Designing a minibinder against a Hyalangium thioredoxin family protein

The target is a thioredoxin family protein from Hyalangium, and the binder is a 65-residue helical miniprotein.

Target sequence: MSGKPQEVNGEALARAVASSPVPVLVDLWAPWCAPCRAATPVVEAVGKAQAGRLLVLKLNTDEHPQAASALGVRGIPTFVVYAQGREVARRSGLMPRAEMERWVMEAQGGSAGMRT

Starting binder sequence: DRELEEFIREVVAGLDDPEVVGFLIRGYFRRRGLRADPARLREIRRILERREAPSRYRVVERILR

In silico complex, binder last:
């Protein structure tokens, strides 16, 4: 697994979240959104750094509005981390690579200690 | 197996990368306690050929072994 972000529709996203043996980072974006486009190299770098340990997906909210609505997306870019089929973290807005890397790693570790 | 076919259909329709497809099928099997025995590999191949994705089978098979 290269860690390269993969474009998905809503059905593939749901299946990936339910079945992935590793955490999933989802980048919810749209072509008109300049901060979303600026986030692309950041998300790519995070995925590369965790190749084999993180599945990175992108969902175009313009092309898949029903999926975006079902996920409760209110603004873009939005980033969601899933572990073991459950959402464990969510954050909106562009962030620097080091910050996203820390956030994703904390989401993975925090989910291991979370009580629900 | 109708459940497996539906899973693969939805993943293949929404994803192109055969390594990711194989990875997700492996997760599907692990979650259900299933093994990628020869009968299941033949079923996966049949499903992928029906979706006009026969080249993906070789990569998927490698991942599941």
């Amino acid at each position: 697994m290269s860690g390269k972000p993969q474009e998905v529709n809503g059905e593939a996203l749901a299946r990936a979240v339910a079945s992935s043996p590793v955490p999933v980072l989802v980048d919810l974006w749209a072509p008109w959104c300049a901060p979303c486009r600026a986030a692309t190299p950041v998300v790519e770098a995070v995925g590369k750094a965790q190749a084999g340990r993180l599945l990175v997906l992108k969902l175009n909210t313009d092309e898949h509005p029903q999926a975006a609505s079902a996920l409760g997306v209110r603004g873009i870019p939005t980033f969601v981390v899933y572990a073991q089929g459950r959402e464990v973290a969510r954050r909106s807005g562009l962030m620097p690579r080091a910050e996203m890397e820390r956030w994703v790693m904390e989401a993975q570790g925090g989910s291991a200690g979370m009580r629900t | 197996d109708r459940e497996l076919e539906e899973f693969i259909r939805e993943v293949v329709a929404g994803l192109d990368d055969p390594e990711v497809v194989g990875f997700l099928i492996r997760g599907y099997f692990r979650r259900r306690g299933l093994r990628a025995d020869p009968a299941r590999l033949r079923e996966i191949r049949r499903i992928l050929e029906r979706r006009e994705a026969p080249s993906r089978y070789r990569v998927v098979e490698r991942i599941l072994r």

The site lies near the target's N-terminus. It takes in Met1 and the loop from Gln6 to Asn9, a helix bearing Glu11, Ala12, Arg15, Ala16, Ala18 and Ser19, the following loop from Ser20 to Val22, and Leu55 on a strand.

All structures and binding outcomes here are computational estimates, and none has been measured. Each step makes one or more swaps in the parent sequence, meaning the best design so far. The first parent is the starting binder, which has no reliably predicted position on the target.

The first step, Phe7→Ala/Asp17→Leu, appears unfavorable to predicted binding. It removes an aromatic ring from the binder's first helix and makes an acidic loop residue hydrophobic. Neither design docks convincingly, so contacts cannot explain the difference, and the swaps are dropped.

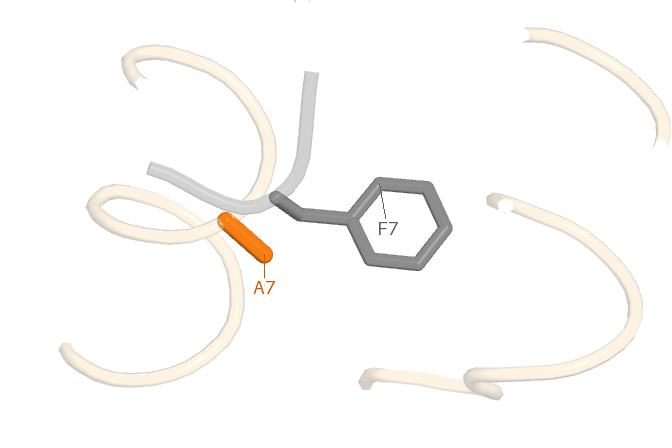
Phe7→Ala is shown with the old binder laid onto the new pose and no target residue near enough to draw; close-ups color old side chains gray, new ones orange and target residues blue. Throughout, dashed lines are the polar contacts of just the one model drawn; only those that persist from model to model count as bonds in the text.

In the Leu15→Tyr/Asp17→Gln variant, the modelled interaction with the target is weakened. Both swaps fall in the loop after the first helix, one adding a ring and the other removing a charge. The placement remains uncertain, leaving the cause unclear, and the parent stays.

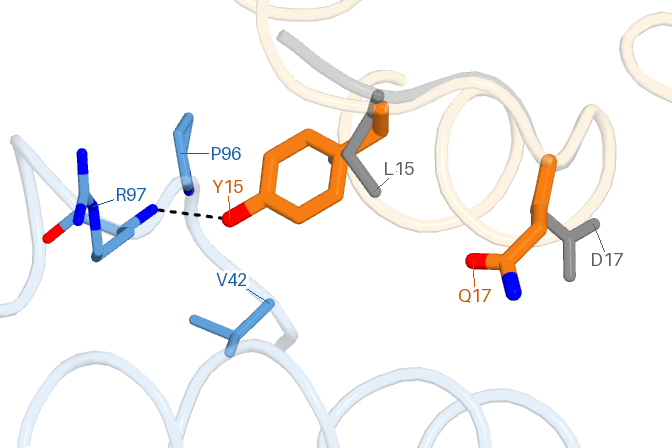
Leu15→Tyr/Asp17→Gln is shown near target Val42, Pro96 and Arg97, with the old binder laid onto the new pose.

With Val20→Ile, predicted binding is weaker than in the parent sequence. The swap adds one carbon to a branched side chain in the second helix. Without a dependable pose, there is no telling whether that carbon crowds anything. Valine is retained.

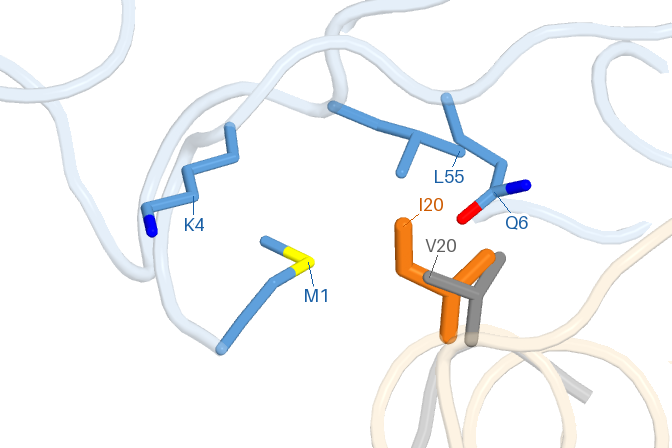
Val20→Ile is shown with target Met1, Lys4, Gln6 and Leu55.

Placing Glu6→Asp/Glu10→Tyr in the parent sequence seems unfavorable to modelled binding. One acid on the first helix is shortened and another becomes aromatic. Again there are no trustworthy contacts to compare, and the starting binder remains the parent.

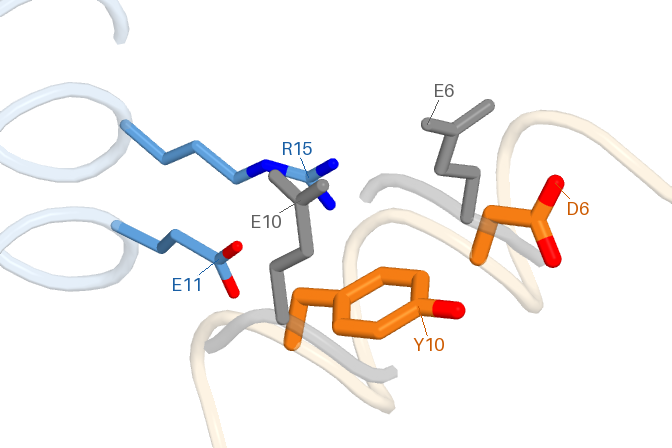
Glu6→Asp/Glu10→Tyr is shown with target Glu11 and Arg15.

In the Glu6→Arg/Val59→Thr variant, the predicted interaction is strengthened, and the binder now settles into a defined pose. Its contacts do not explain why. Binder Arg6 lies near target Arg15, a pairing of like charges that should repel, while Thr59 in the fourth helix makes no lasting contact with the target. Neither swap can be credited alone, and both are carried forward.

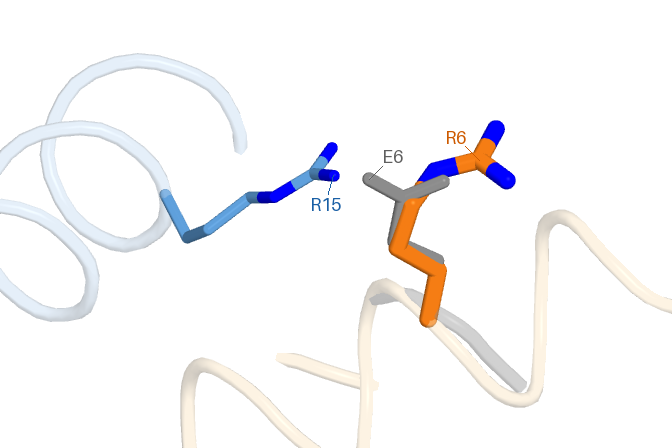
Glu6→Arg is shown beside target Arg15.

With Leu24→Ala/Gly27→Arg, computed binding is far weaker than in the parent sequence. In the parent's second helix, Leu24 rests against target Ala16 and Ser20, and Gly27 just grazes target Ser19 and Pro21. The variant loses its defined pose. Alanine may leave a hollow, and arginine may not fit where the helix passes so near the target. The pair is discarded.

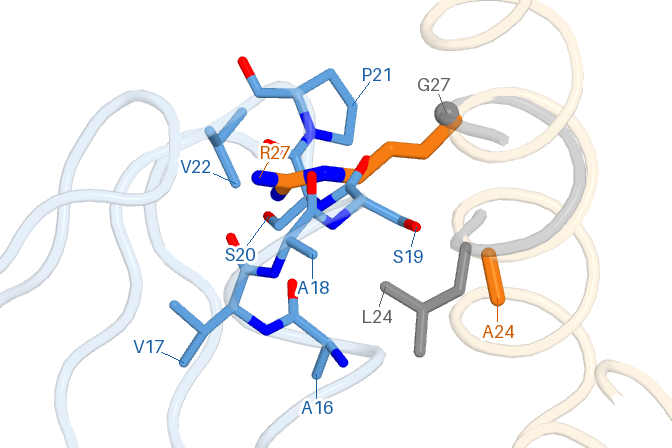
Leu24→Ala/Gly27→Arg is laid onto the earlier pose, with target Ala16, Ser19, Ser20 and Pro21 among the residues drawn.

Leu15→Tyr/Tyr28→Met appears highly unfavorable to predicted binding. Binder Leu15 normally nestles against target Gln6 and Val8, whereas Tyr28 only brushes target Ser19. The variant no longer docks reliably. A rigid ring with a polar tip may suit the Val8 surface less than leucine does, though the methionine could also be responsible. Neither swap is kept.

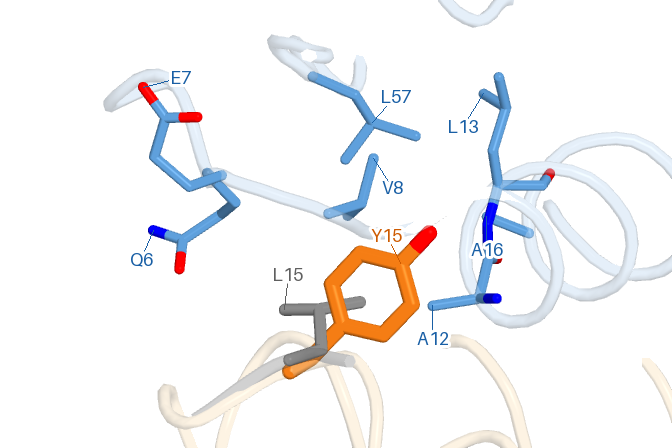
Leu15→Tyr is laid onto the earlier pose, with target Gln6, Val8, Ala12 and Ala16 among the residues drawn.

In the Tyr28→Phe/Asp37→Ser variant, the modelled interaction is greatly weakened and the pose becomes uncertain. Binder Tyr28, only lightly in touch with target Ser19, loses its hydroxyl, and Asp37 is a loop residue with no steady partner on the target. Such sparse contacts do not account for so large a loss. The parent is unchanged.

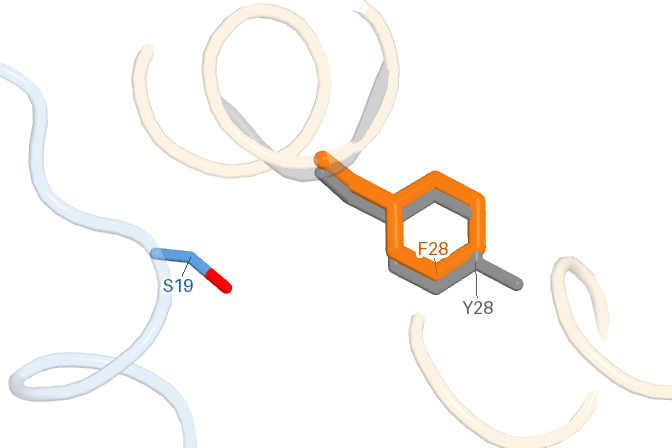
Tyr28→Phe is shown beside target Ser19.

With Val11→Leu, predicted binding is stronger than in the parent sequence. Valine on the first helix leans against target Arg15, while leucine makes only glancing contact with Arg15 and Ala12. Meanwhile, binder Leu24 takes over from Val20 as the partner of target Leu55. The gain may come from this slight reseating, or from leucine's greater preference for helices. Leu11 joins the parent.

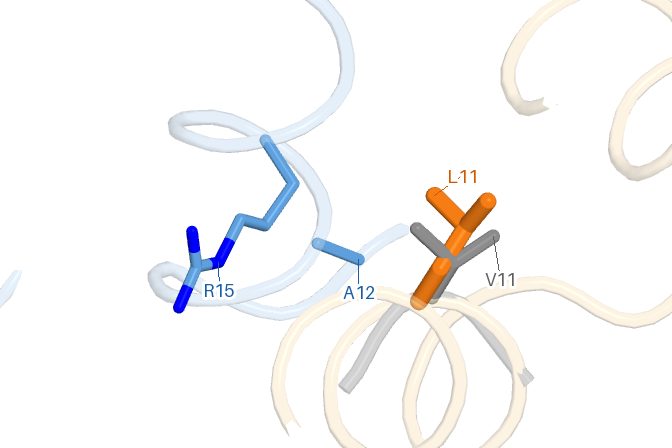
Val11→Leu is shown with target Ala12 and Arg15.

Leu15→His/Arg31→Asn seems very unfavorable to computed binding. In the parent, Leu15 covers target Val8, and Arg31 on the second helix lies along target Ala18 and Ser19 and hydrogen bonds to the Ala18 backbone. The variant has no dependable pose. Histidine is a polar partner for valine, and asparagine has much less reach than arginine, so either could contribute. Both are dropped.

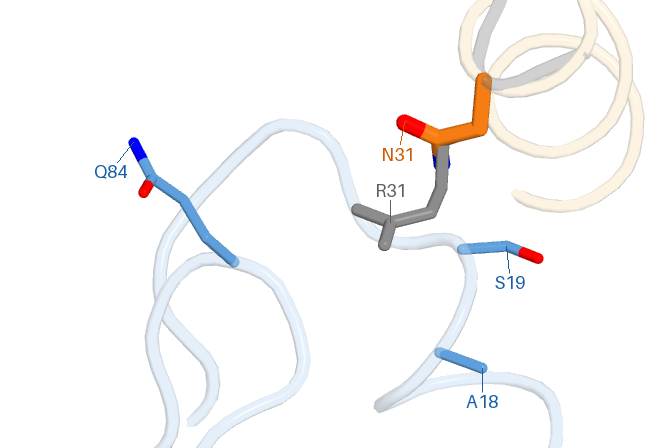
Arg31→Asn is laid onto the earlier pose, with target Ala18, Ser19 and Gln84.

In the Glu52→Gly variant, the predicted interaction is strengthened. Neither residue at this binder loop position holds a contact with the target, yet a backbone-to-backbone hydrogen bond appears elsewhere, between binder Gly14 and target Asn9. The effect is presumably indirect, perhaps because a more flexible loop lets the helices settle differently. Gly52 is carried forward.

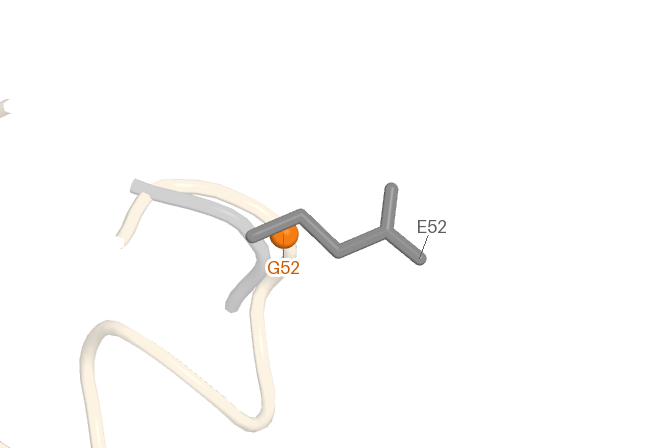
Glu52→Gly is shown with no target residue near enough to draw.

With Ala13→Val, modelled binding is weaker than in the parent sequence. Both side chains merely skim target Asn9, and binder Leu11 actually sits more closely against target Arg15, so the contacts do not explain the loss. Valine, which branches near the backbone, may suit the end of the first helix less well. Alanine stays.

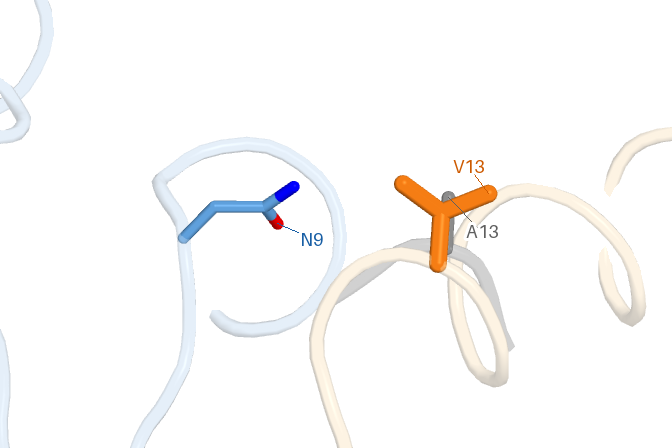
Ala13→Val is shown beside target Asn9.

Leu24→Ile appears to make little difference to predicted binding. Leucine contacts target Ala16, Ser20 and Leu55, and isoleucine keeps Ala16 and Leu55 while giving up Ser20. This suggests that covering the nonpolar part of the patch matters more than the exact branching. With no clear gain, the parent keeps leucine.

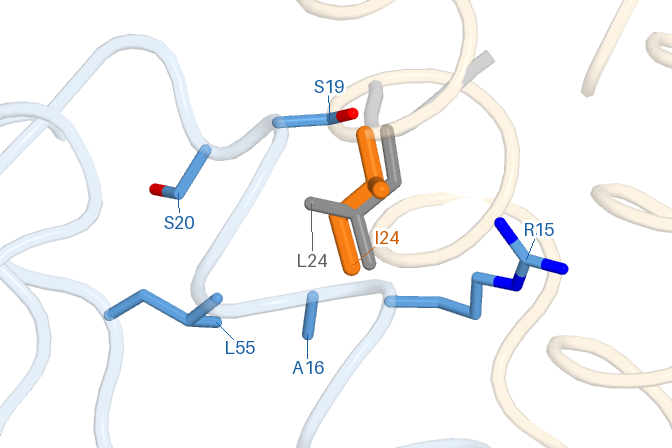
Leu24→Ile is shown with target Arg15, Ala16, Ser19, Ser20 and Leu55.

In the Val20→Leu/Arg31→Asn variant, the computed interaction is much weakened. Binder Val20 sits against target Met1 and Gln6, while leucine keeps Gln6 and trades Met1 for Leu55. Asn31 preserves the hydrogen bond to the target's Ala18 backbone but loses arginine's contact with Ser19. Binder Asp17 also loses its hydrogen bond to target Gln6. Both ends of the second helix are disturbed, so the loss cannot be assigned to one swap, and neither is kept.

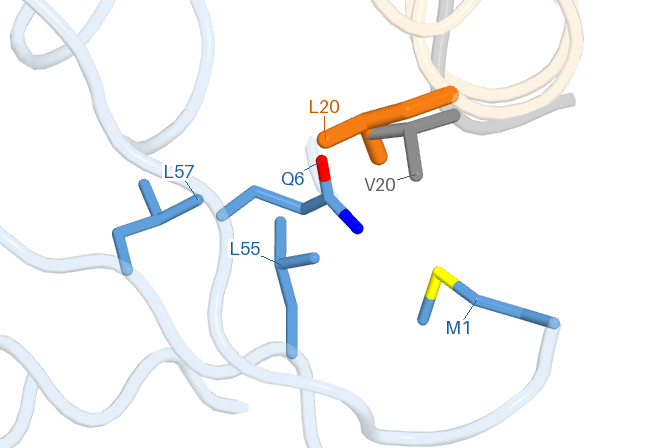
Val20→Leu is shown with target Met1, Gln6, Leu55 and Leu57.

With Glu19→Leu/Val20→Asn, predicted binding is far weaker than in the parent sequence, and the defined pose disappears. Binder Glu19 has only a fleeting contact with target Met1, while Val20 fits against Met1 and Gln6. A polar amide in that sheltered spot plausibly costs more to bury, though the loss of the acid may matter too. The parent stands.

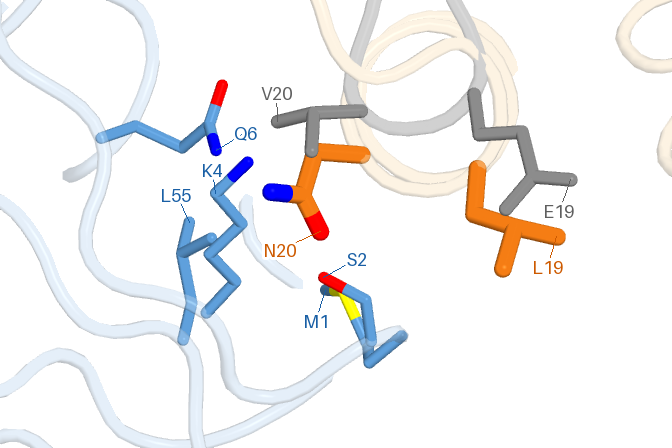
Glu19→Leu/Val20→Asn is shown with target Met1, Ser2, Lys4, Gln6 and Leu55.

Phe23→Lys/Tyr28→Trp seems strongly unfavorable to modelled binding. The ring of binder Phe23 spans target Met1, Pro21 and Val22, but lysine retains only Met1. Trp28 brushes target Ser19 much as tyrosine does. Binder Arg31 gains a hydrogen bond to the target's Ser20 backbone, while the bond between binder Gly14 and target Asn9 is lost. Uncovering the hydrophobic patch is a likely cause, though it is not tested alone. The swaps are discarded.

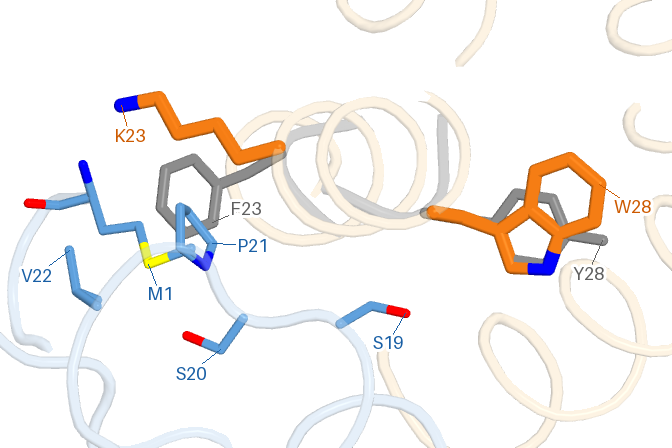
Phe23→Lys/Tyr28→Trp is shown with target Met1, Ser19, Ser20, Pro21 and Val22.

In the Asp17→Glu/Arg31→Lys variant, the predicted interaction is strengthened. Both swaps conserve charge. Glu17 stays against target Gln6 without aspartate's hydrogen bond, and binder Leu15 now reaches Gln6 as well. Lys31 gives up the hydrogen bond to the target's Ala18 backbone but lies along both Ala18 and Ser19. Closer packing may outweigh the lost bonds, and the two swaps enter the parent together.

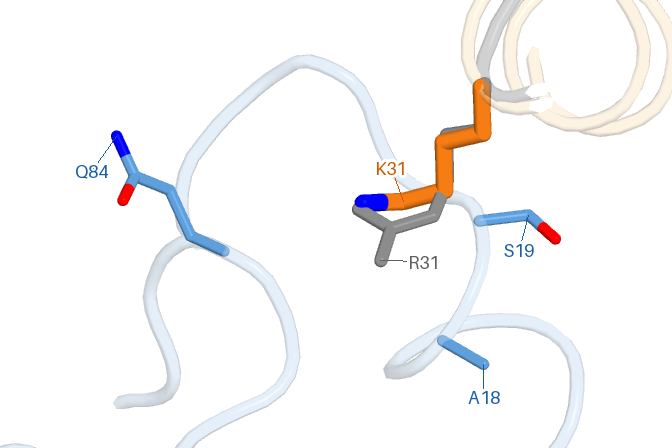
Arg31→Lys is shown with target Ala18, Ser19 and Gln84.

With Phe29→Leu/Pro54→Ala, computed binding is stronger than in the parent sequence. These positions, in the second and fourth helices, have no lasting target contact before or after. Binder Lys31 shifts, exchanging its packing against target Ala18 and Ser19 for a hydrogen bond to the Ala18 backbone. The swaps probably act through the binder's own fold, and both are kept.

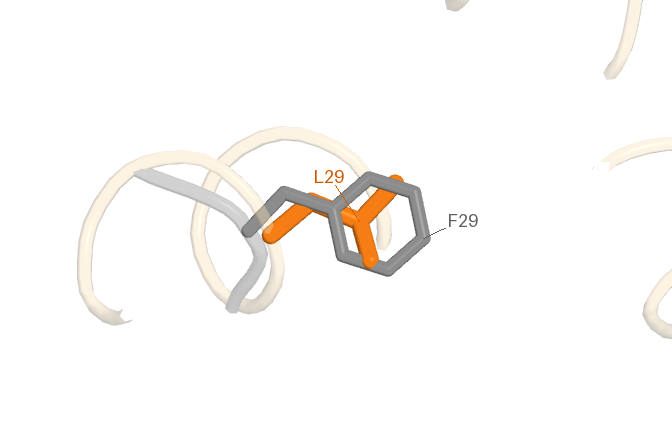
Phe29→Leu is shown with no target residue near enough to draw.

This design is the best overall, with a confidently modelled interface and far better predicted binding than the start. It carries Glu6→Arg/Val11→Leu/Asp17→Glu/Phe29→Leu/Arg31→Lys/Glu52→Gly/Pro54→Ala/Val59→Thr.

Final binder sequence: DRELERFIRELVAGLDEPEVVGFLIRGYLRKRGLRADPARLREIRRILERRGAASRYRTVERILR

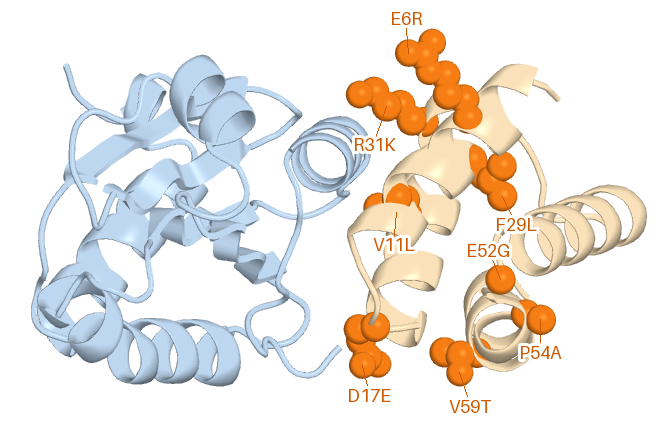
The final complex is shown with the target pale blue, the binder pale orange and the side chains that differ from the start as orange spheres.

The predictions favor a hydrophobic face on the binder's second helix and the loop before it. That means leucine at 15 against target Gln6 and Val8, a compact valine at 20 by Gln6, and an aromatic ring at 23 over Met1, Pro21 and Val22. Position 24 suits leucine, or about equally isoleucine, against target Ala16 and Leu55, and the final Leu24 also contacts Ser20 and makes a backbone hydrogen bond to Ser19.

Around this face, the favored design sets Phe7 against target Arg15 and Ser19, and Glu10 forms a salt bridge with Arg15 despite lying near target Glu11. Binder Gly14 bonds to the backbone of target Asn9, Glu17 rests against Gln6, and a long, basic residue at 31 reaches the Ala18 backbone. Binder Arg6 is tolerated beside target Arg15, with no evidence that the pairing itself helps.

The predictions discourage rings at binder position 15, larger or polar residues at 20, lysine at 23, alanine at 24, a bulky residue at 27, asparagine at 31, replacing Tyr28, and valine at 13. Most of these warnings rest on paired swaps and are provisional. Positions away from the interface also deserve attention, since several predicted gains come with no direct contact from the swapped residues.